# A nanobody against a Babesia HEAT-like repeat protein

The target is a Babesia protein, or perhaps one domain of it, annotated as a bifunctional PBS lyase HEAT-like repeat/Armadillo-like helical/Armadillo-type fold.

Target sequence: MDSIEKLVEGFDKLDGFSKPSADILEGILLRNDVKLSTQLRALYYCRDLDIGDCTRILKAALNIHFDTFLRHEIAYVLGQAGCVDAGDVLANLLFDINEDPMVRHEAAEALAALGDTKYIELVKLLSVNVMV

Starting nanobody: QVQLQESGGGLVQAGGSLRLSCAASGRTSSLSVMGWFRQAPGKEREFVTAIVLSVGATNYADSVKGRFTISRDNAKNTAYLQMNSLKPEDTAVYYCAGIPAGVSGHPKNFDYWGQGTQVTVSS

The two are predicted to dock like this:
């Protein structure tokens, strides 16, 4: 735990000069016993990964993290990083009545950002008619 | 349909250990997450831990972090809960639970449930 936090702090100090590997980020994000601030920094580092690795890691993270803010930020990063294969996972969030409305809203924004034509008309309809 | 069957509950002294098993049968390919909840007398059922079957990602409730470990054996369609350093407040009926494949990993989305197994921790 402390060694993971020190590792992430080390990459923060490098200010983009050296970036964590997919294995490191996976090891942090696929467990919930790491401090939330460290989880968030690891999440934002995922934007620099190969899209396949980013998509795989963040899809798995959405299935295990229950913190609403972290779930919101995972959805945000999936859209921001262009994870086009995450469309079905984001749609699952959007249509899950048990999911927090802010996470569902961010899933809709991420789907729009990805240009996912499968859901784009429904996202537009929800934005016009219902989403407040 | 998926059926979940717990085993391994019992009586143990404080500080002791116990290992629970949950065997899944039926359409086990329709499970994505397995986990454990518990319910003490007079209390609401609470989340204990979960594991994503495909990759082994885990979540632990704060009350059990560092003491409990969830694992799985996908060949046997079984999840395990190793409970160490048990306390009297861990006394509860423990339920195995599962989230269907294609469903979001939210704690309210556990749709499959076992019958429960009693764990009693004496002081």
């Amino acid at each position: 735990m402390d060694s993971i936090e020190k590792l992430v702090e080390g990459f923060d100090k490098l200010d983009g000069f050296s970036k964590p590997s997919a294995d490191i980020l996976e090891g942090i994000l696929l467990r919930n016993d790491v401090k939330l601030s460290t989880q968030l920094r690891a999440l934002y580092y995922c934007r620099d990964l190969d899209i396949g690795d980013c998509t795989r890691i963040l899809k798995a993270a959405l299935n295990i993290h229950f913190d609403t803010f972290l779930r919101h930020e995972i959805a945000y990063v999936l859209g921001q990083a262009g994870c086009v294969d995450a469309g079905d996972v984001l749609a699952n969030l959007l249509f899950d009545i048990n999911e927090d409305p802010m996470v569902r809203h961010e899933a809709a924004e991420a789907l729009a950002a990805l240009g996912d034509t499968k859901y784009i008309e429904l996202v537009k309809l929800l934005s016009v008619n219902v989403m407040v | 349909q998926v059926q979940l069957q717990e085993s391994g509950g019992g009586l143990v002294q404080a500080g002791g250990s116990l290992r629970l098993s949950c065997a899944a049968s039926g359409r086990t390919s329709s499970l994505s997450v397995m986990g454990w909840f518990r319910q003490a007398p007079g209390k609401e059922r609470e989340f204990v831990t979960a594991i994503v079957l495909s990759v082994g990602a885990t979540n632990y409730a704060d009350s059990v972090k560092g003491r409990f470990t969830i694992s799985r054996d996908n060949a046997k369609n079984t999840a395990y809960l190793q409970m160490n350093s048990l306390k009297p407040e861990d006394t509860a009926v423990y339920y195995c639970a599962g989230i269907p494949a294609g469903v979001s990993g939210h704690p309210k989305n556990f749709d499959y449930w076992g019958q429960g197994t009693q764990v009693t921790v004496s002081s």

Numbering is sequential along each chain. All structures and effects described here are computed, with the interface assessed in models and nothing measured.

The starting design rests on both helices and loops. Its CDR2 and nearby framework lie against target L30, N32, D33, N63, I64 and F66. Its CDR3 also reaches target N63 and F66, along with R71, N92, D96, N98 and E99. Each trial modifies the best design so far, and substitutions always refer to the binder.

## Hydrogen bonds from CDR2 and CDR3

Trial 1. What does N59L in CDR2 do?

Prediction: The modelled interaction gets much weaker. Binder N59 hydrogen-bonds to target N32 and the backbone of I64, and packs against N32, I64 and F66. The variant has no reliable pose. Leucine is similar in size but cannot make those side-chain bonds, which probably explains the loss.

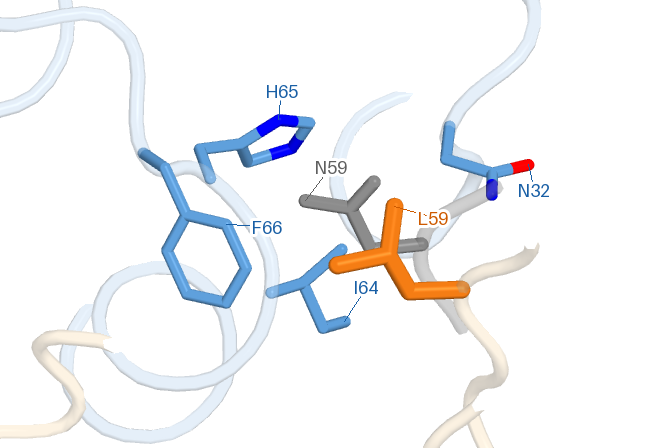
N59L near target N32, I64 and F66, with the old side chain gray, the new one orange and target residues blue. In every panel, a dashed line is a polar contact in that particular model; the text goes by what most predictions agree on, which may be fewer bonds.

Trial 2. How does G102K in CDR3 fare?

Prediction: It is expected to diminish binding sharply. The backbone of binder G102 hydrogen-bonds to target N92, whereas the lysine variant cannot be placed with confidence. This close approach may leave no room for a long side chain, or may need glycine's flexibility.

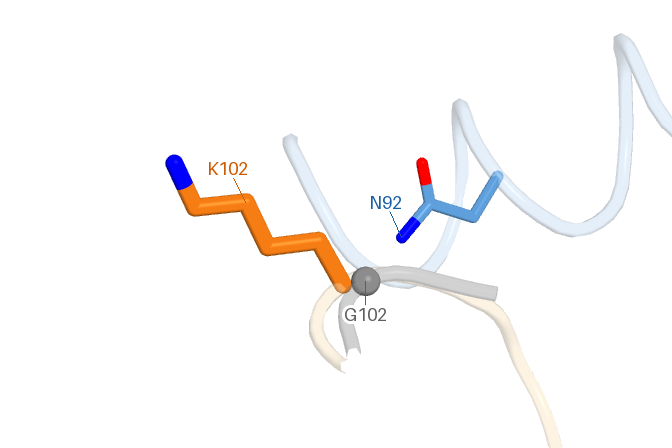
G102K beside target N92.

Trial 3. What follows from N109K, further along CDR3?

Prediction: The modelled interaction becomes far weaker. Binder N109 hydrogen-bonds to target D96 and N98, and with lysine the pose is uncertain. A positive charge might seem to suit D96, but the length and geometry of the short amide appear to matter more.

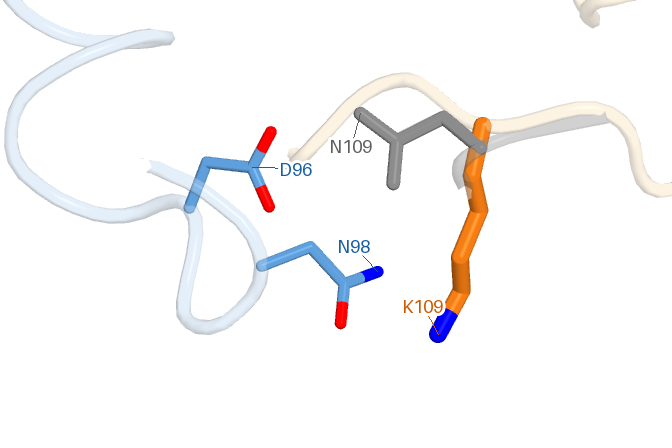
N109K laid onto the earlier pose, with target D96 and N98.

## Along the CDR2 backbone and around target F66

Trial 4. What happens when T58H in CDR2 joins P107I in CDR3?

Prediction: The pair is predicted to diminish binding. Binder T58 makes backbone-to-backbone hydrogen bonds with target L30 and N32, while binder P107 rests on target F66. No dependable arrangement emerges for the variant, and either substitution could be responsible.

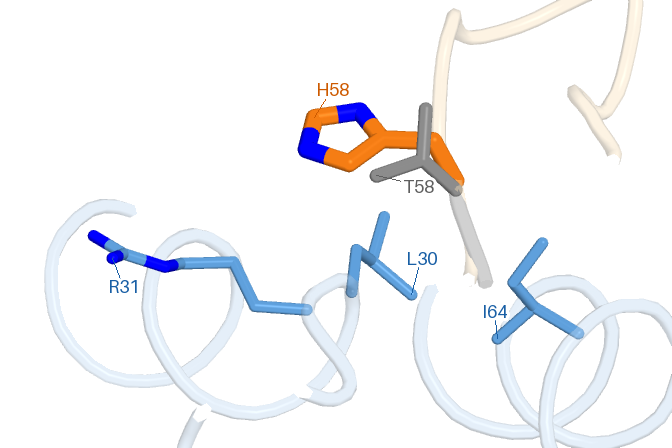
T58H near target L30, R31 and I64.

Trial 5. What about P107N with K108N, both in CDR3?

Prediction: The modelled interaction gets much weaker. Originally these binder residues pack against target F66 and N98, respectively; the new pose is unresolved. Two short polar side chains may offer poorer packing than a proline ring and a lysine chain, though their effects cannot be separated.

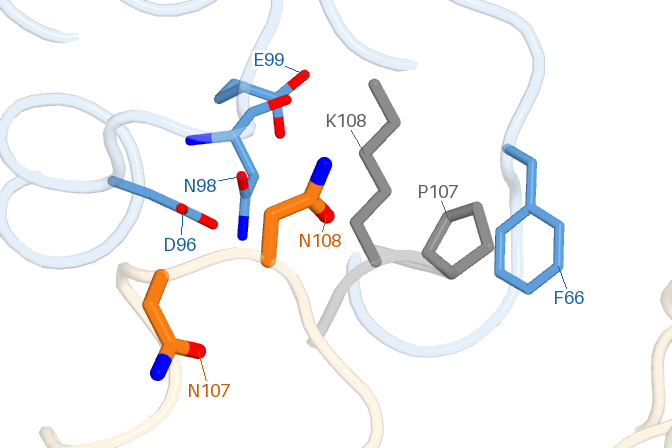
P107N and K108N laid onto the earlier pose, with target F66, D96, N98 and E99.

Trial 6. What does T58P do by itself?

Prediction: Computed binding diminishes greatly, and the model cannot settle on a pose. Proline lacks a backbone NH and restricts the chain's shape, so it plausibly disrupts the pairing of binder position 58 with the backbone of target L30 and N32.

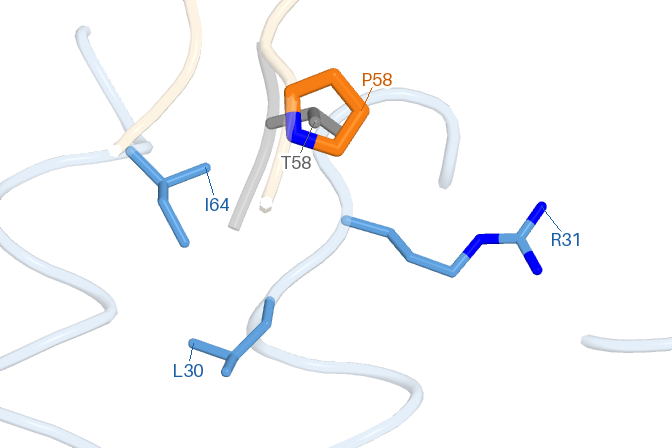
T58P near target L30, R31 and I64.

## Facing target N63 and R71

Trial 7. How do S104D and G105Y in CDR3 work together?

Prediction: They are expected to diminish binding severely. Binder S104 hydrogen-bonds to target R71, and the backbone of binder G105 to target N63. The variant finds no convincing placement. Aspartate could pair with R71 but might be repelled by target D96 and E99, while tyrosine may crowd the site.

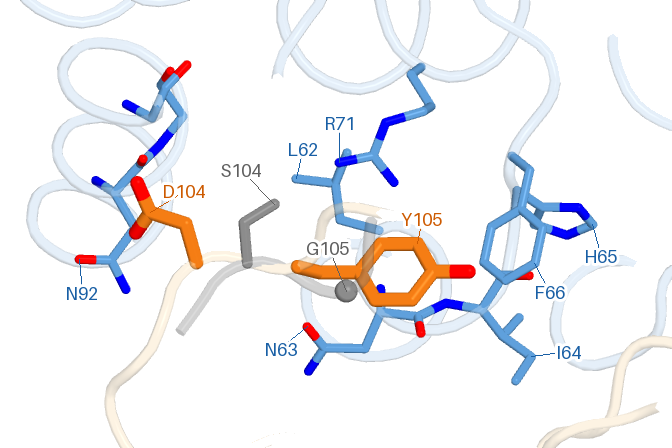
S104D and G105Y laid onto the earlier pose, with target residues including N63, F66, R71 and D96.

Trial 8. And if S104D is paired with V52F in CDR2?

Prediction: Again the modelled interaction is far weaker, with no trustworthy pose. Binder V52 sits against target N63 and I64, where a phenyl ring may be too bulky. Appearing in two weakened variants makes S104D suspect, but it is never tested alone. The starting design remains the best design so far.

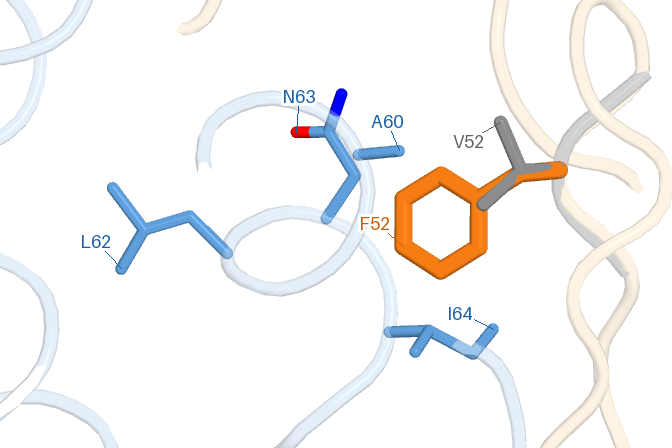
V52F laid onto the earlier pose, with target A60, L62, N63 and I64.

Trial 9. What comes of S32Q in CDR1 with D111S in CDR3?

Prediction: The modelled interaction gets stronger, and both are carried forward. Neither original residue touches the target steadily. Binder Q32 now hydrogen-bonds to target N63, presumably thanks to its longer reach, while S111 still makes no steady contact. The new bond is a plausible cause, but removing the charge at binder position 111 could also contribute.

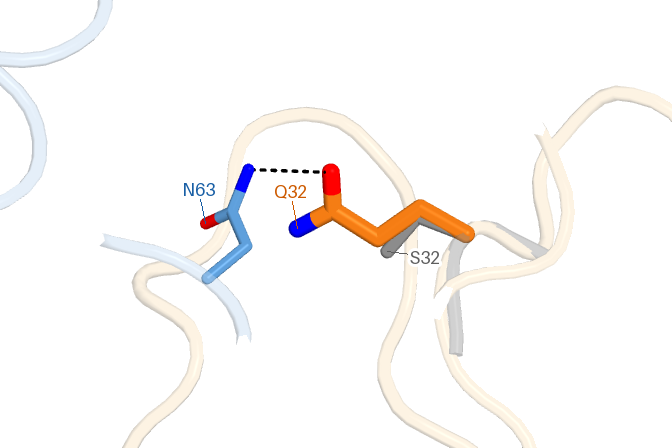
S32Q beside target N63.

Trial 10. What is the effect of A57G in CDR2?

Prediction: It is predicted to boost binding and joins the best design so far. Binder A57 packs against target L30 and I64, which glycine only grazes. Meanwhile binder V55 gains contact with target A60. Losing a methyl group may let the loop settle differently, an indirect benefit that the contacts at position 57 alone do not explain.

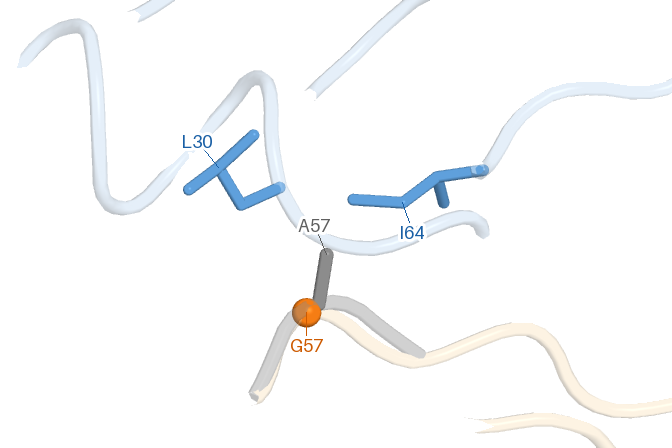
A57G near target L30 and I64.

## CDR3 and the surface around target D96

Trial 11. How does the design respond to H106S with N109G?

Prediction: The modelled interaction gets much weaker. Binder H106 hydrogen-bonds to the backbone of target N98 and packs against N98 and E99, while binder N109 bonds to target D96 and N98. The variant's placement is uncertain. Shrinking both side chains probably removes much of the hold on this target loop.

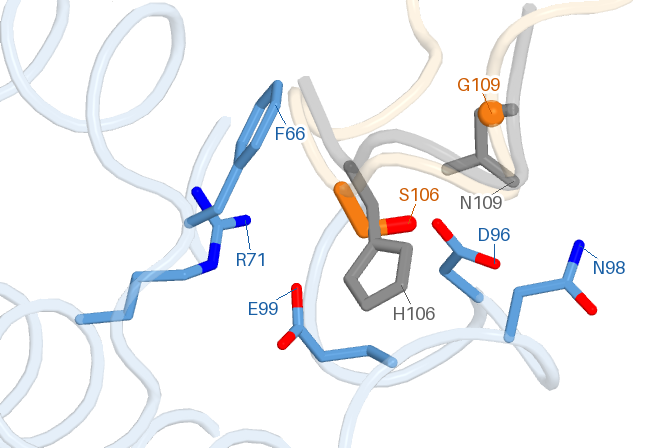
H106S and N109G with target residues including D96, N98 and E99.

Trial 12. What do V52I in CDR2 and S104N in CDR3 bring?

Prediction: Together they are expected to boost binding, and both are kept. Binder I52 retains the packing against target N63 and I64 and adds A60. Binder S104 bonded to target R71 and lay against D96; N104 hydrogen-bonds to R71, D96 and E99 and packs against N92, L93 and D96. A neutral amide both donates and accepts hydrogen bonds, which likely suits this mix of charges.

The gain comes despite losing binder V55's contact with target A60 and binder G105's bond to target N63. Neither substitution can be credited alone.

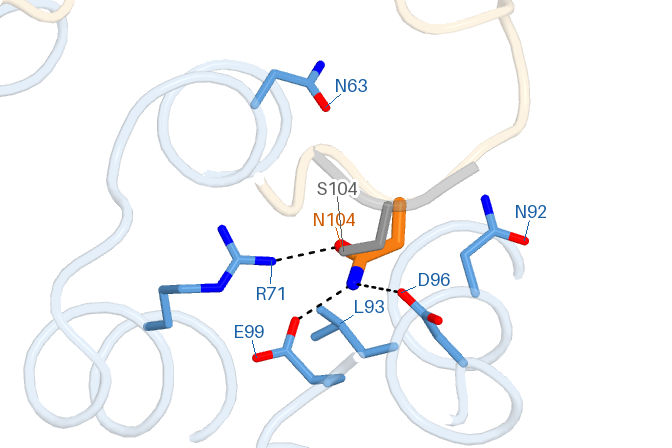
S104N among target R71, N92, L93, D96 and E99.

Trial 13. What results from G105L with P107L?

Prediction: The modelled interaction becomes far weaker, leaving no reliable pose. Binder G105 now only brushes target L62, N63, F66 and R71, while binder P107 still rests on F66. Leucine could in principle pack here, but glycine and proline may be needed to shape the loop.

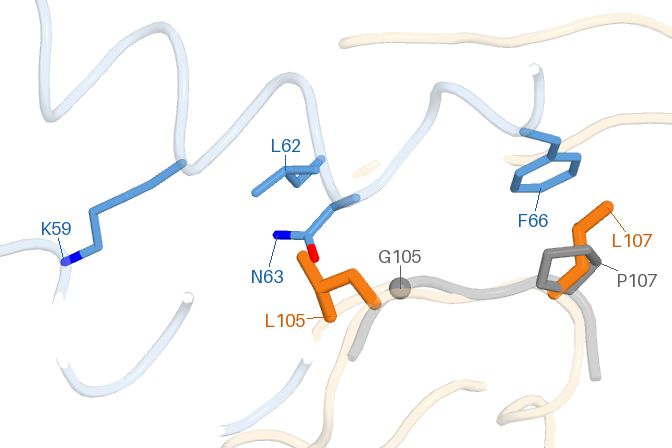
G105L and P107L laid onto the earlier pose, with target L62, N63 and F66.

Trial 14. What does N109S do on its own?

Prediction: It is predicted to diminish binding. The hydrogen bonds from binder N109 to target D96 and N98 disappear, and serine makes only glancing contact with D96. It seems too short to span the site. Together with trial 3, this points to a need for asparagine's particular geometry.

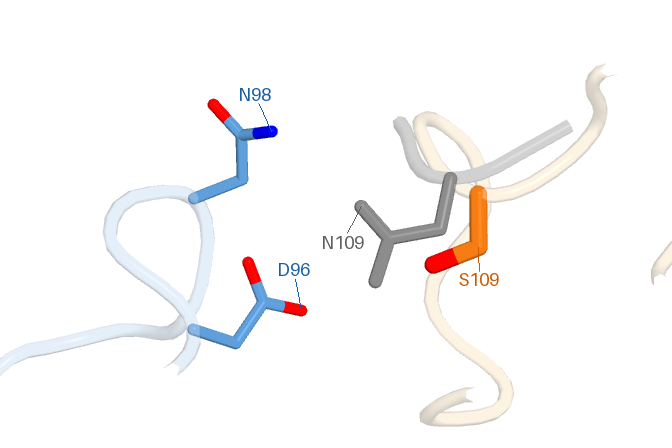
N109S near target D96 and N98.

Trial 15. What is the outcome of N104I with H106W?

Prediction: The modelled interaction gets much weaker, and the pose becomes uncertain. Isoleucine cannot reproduce the side-chain bonds from binder N104 to target R71, D96 and E99. Tryptophan may be too large for binder H106's place against target N98 and E99. Either or both could explain the drop.

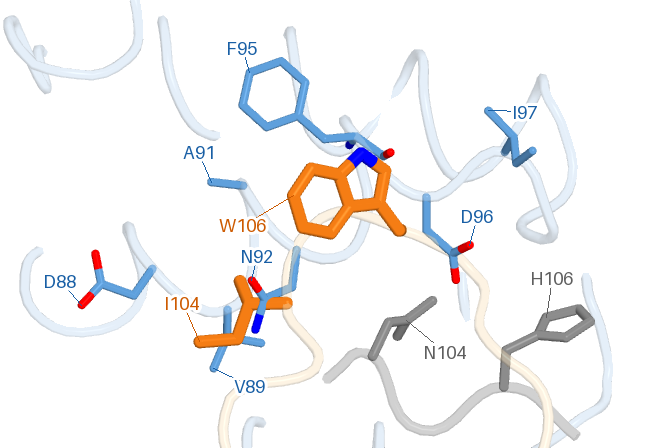
N104I and H106W laid onto the earlier pose, with target residues including N92, F95 and D96.

## What the target wants

The best design overall comes from trial 12 and carries S32Q, V52I, A57G, S104N and D111S. Its modelled interaction is much stronger than the starting design's, and its interface is predicted with confidence.

Final nanobody: QVQLQESGGGLVQAGGSLRLSCAASGRTSSLQVMGWFRQAPGKEREFVTAIILSVGGTNYADSVKGRFTISRDNAKNTAYLQMNSLKPEDTAVYYCAGIPAGVNGHPKNFSYWGQGTQVTVSS

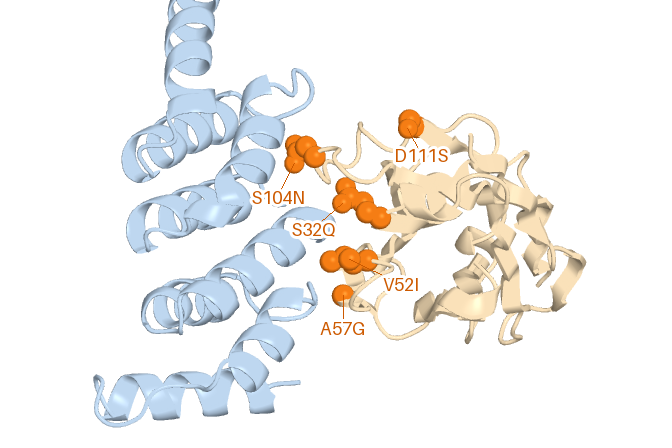
The final complex, with the target pale blue, the binder pale orange and side chains that differ from the start as orange spheres.

The predictions favor neutral amides at the polar sites: binder N59 against target N32 and the I64 backbone, N104 among target R71, D96 and E99, and N109 against target D96 and N98. They also favor preserving the backbone hydrogen bonds of binder T58 and G102, and a small, flexible glycine at 57.

Modest packing surrounds these bonds, with binder I52 on target A60, N63 and I64, binder F47 and P107 on target F66, and binder H106 and K108 on target N98. Binder Q32 arrives as part of a favorable pair, although its bond to target N63 is not among the final model's steady contacts.

The clearest things to avoid, by these predictions, are leucine at binder position 59, proline at 58, and lysine at 102 or 109, with serine at 109 a smaller setback. Evidence from paired substitutions also cautions against bulky residues at 52, 105 and 106, aspartate or isoleucine at 104, and replacing P107.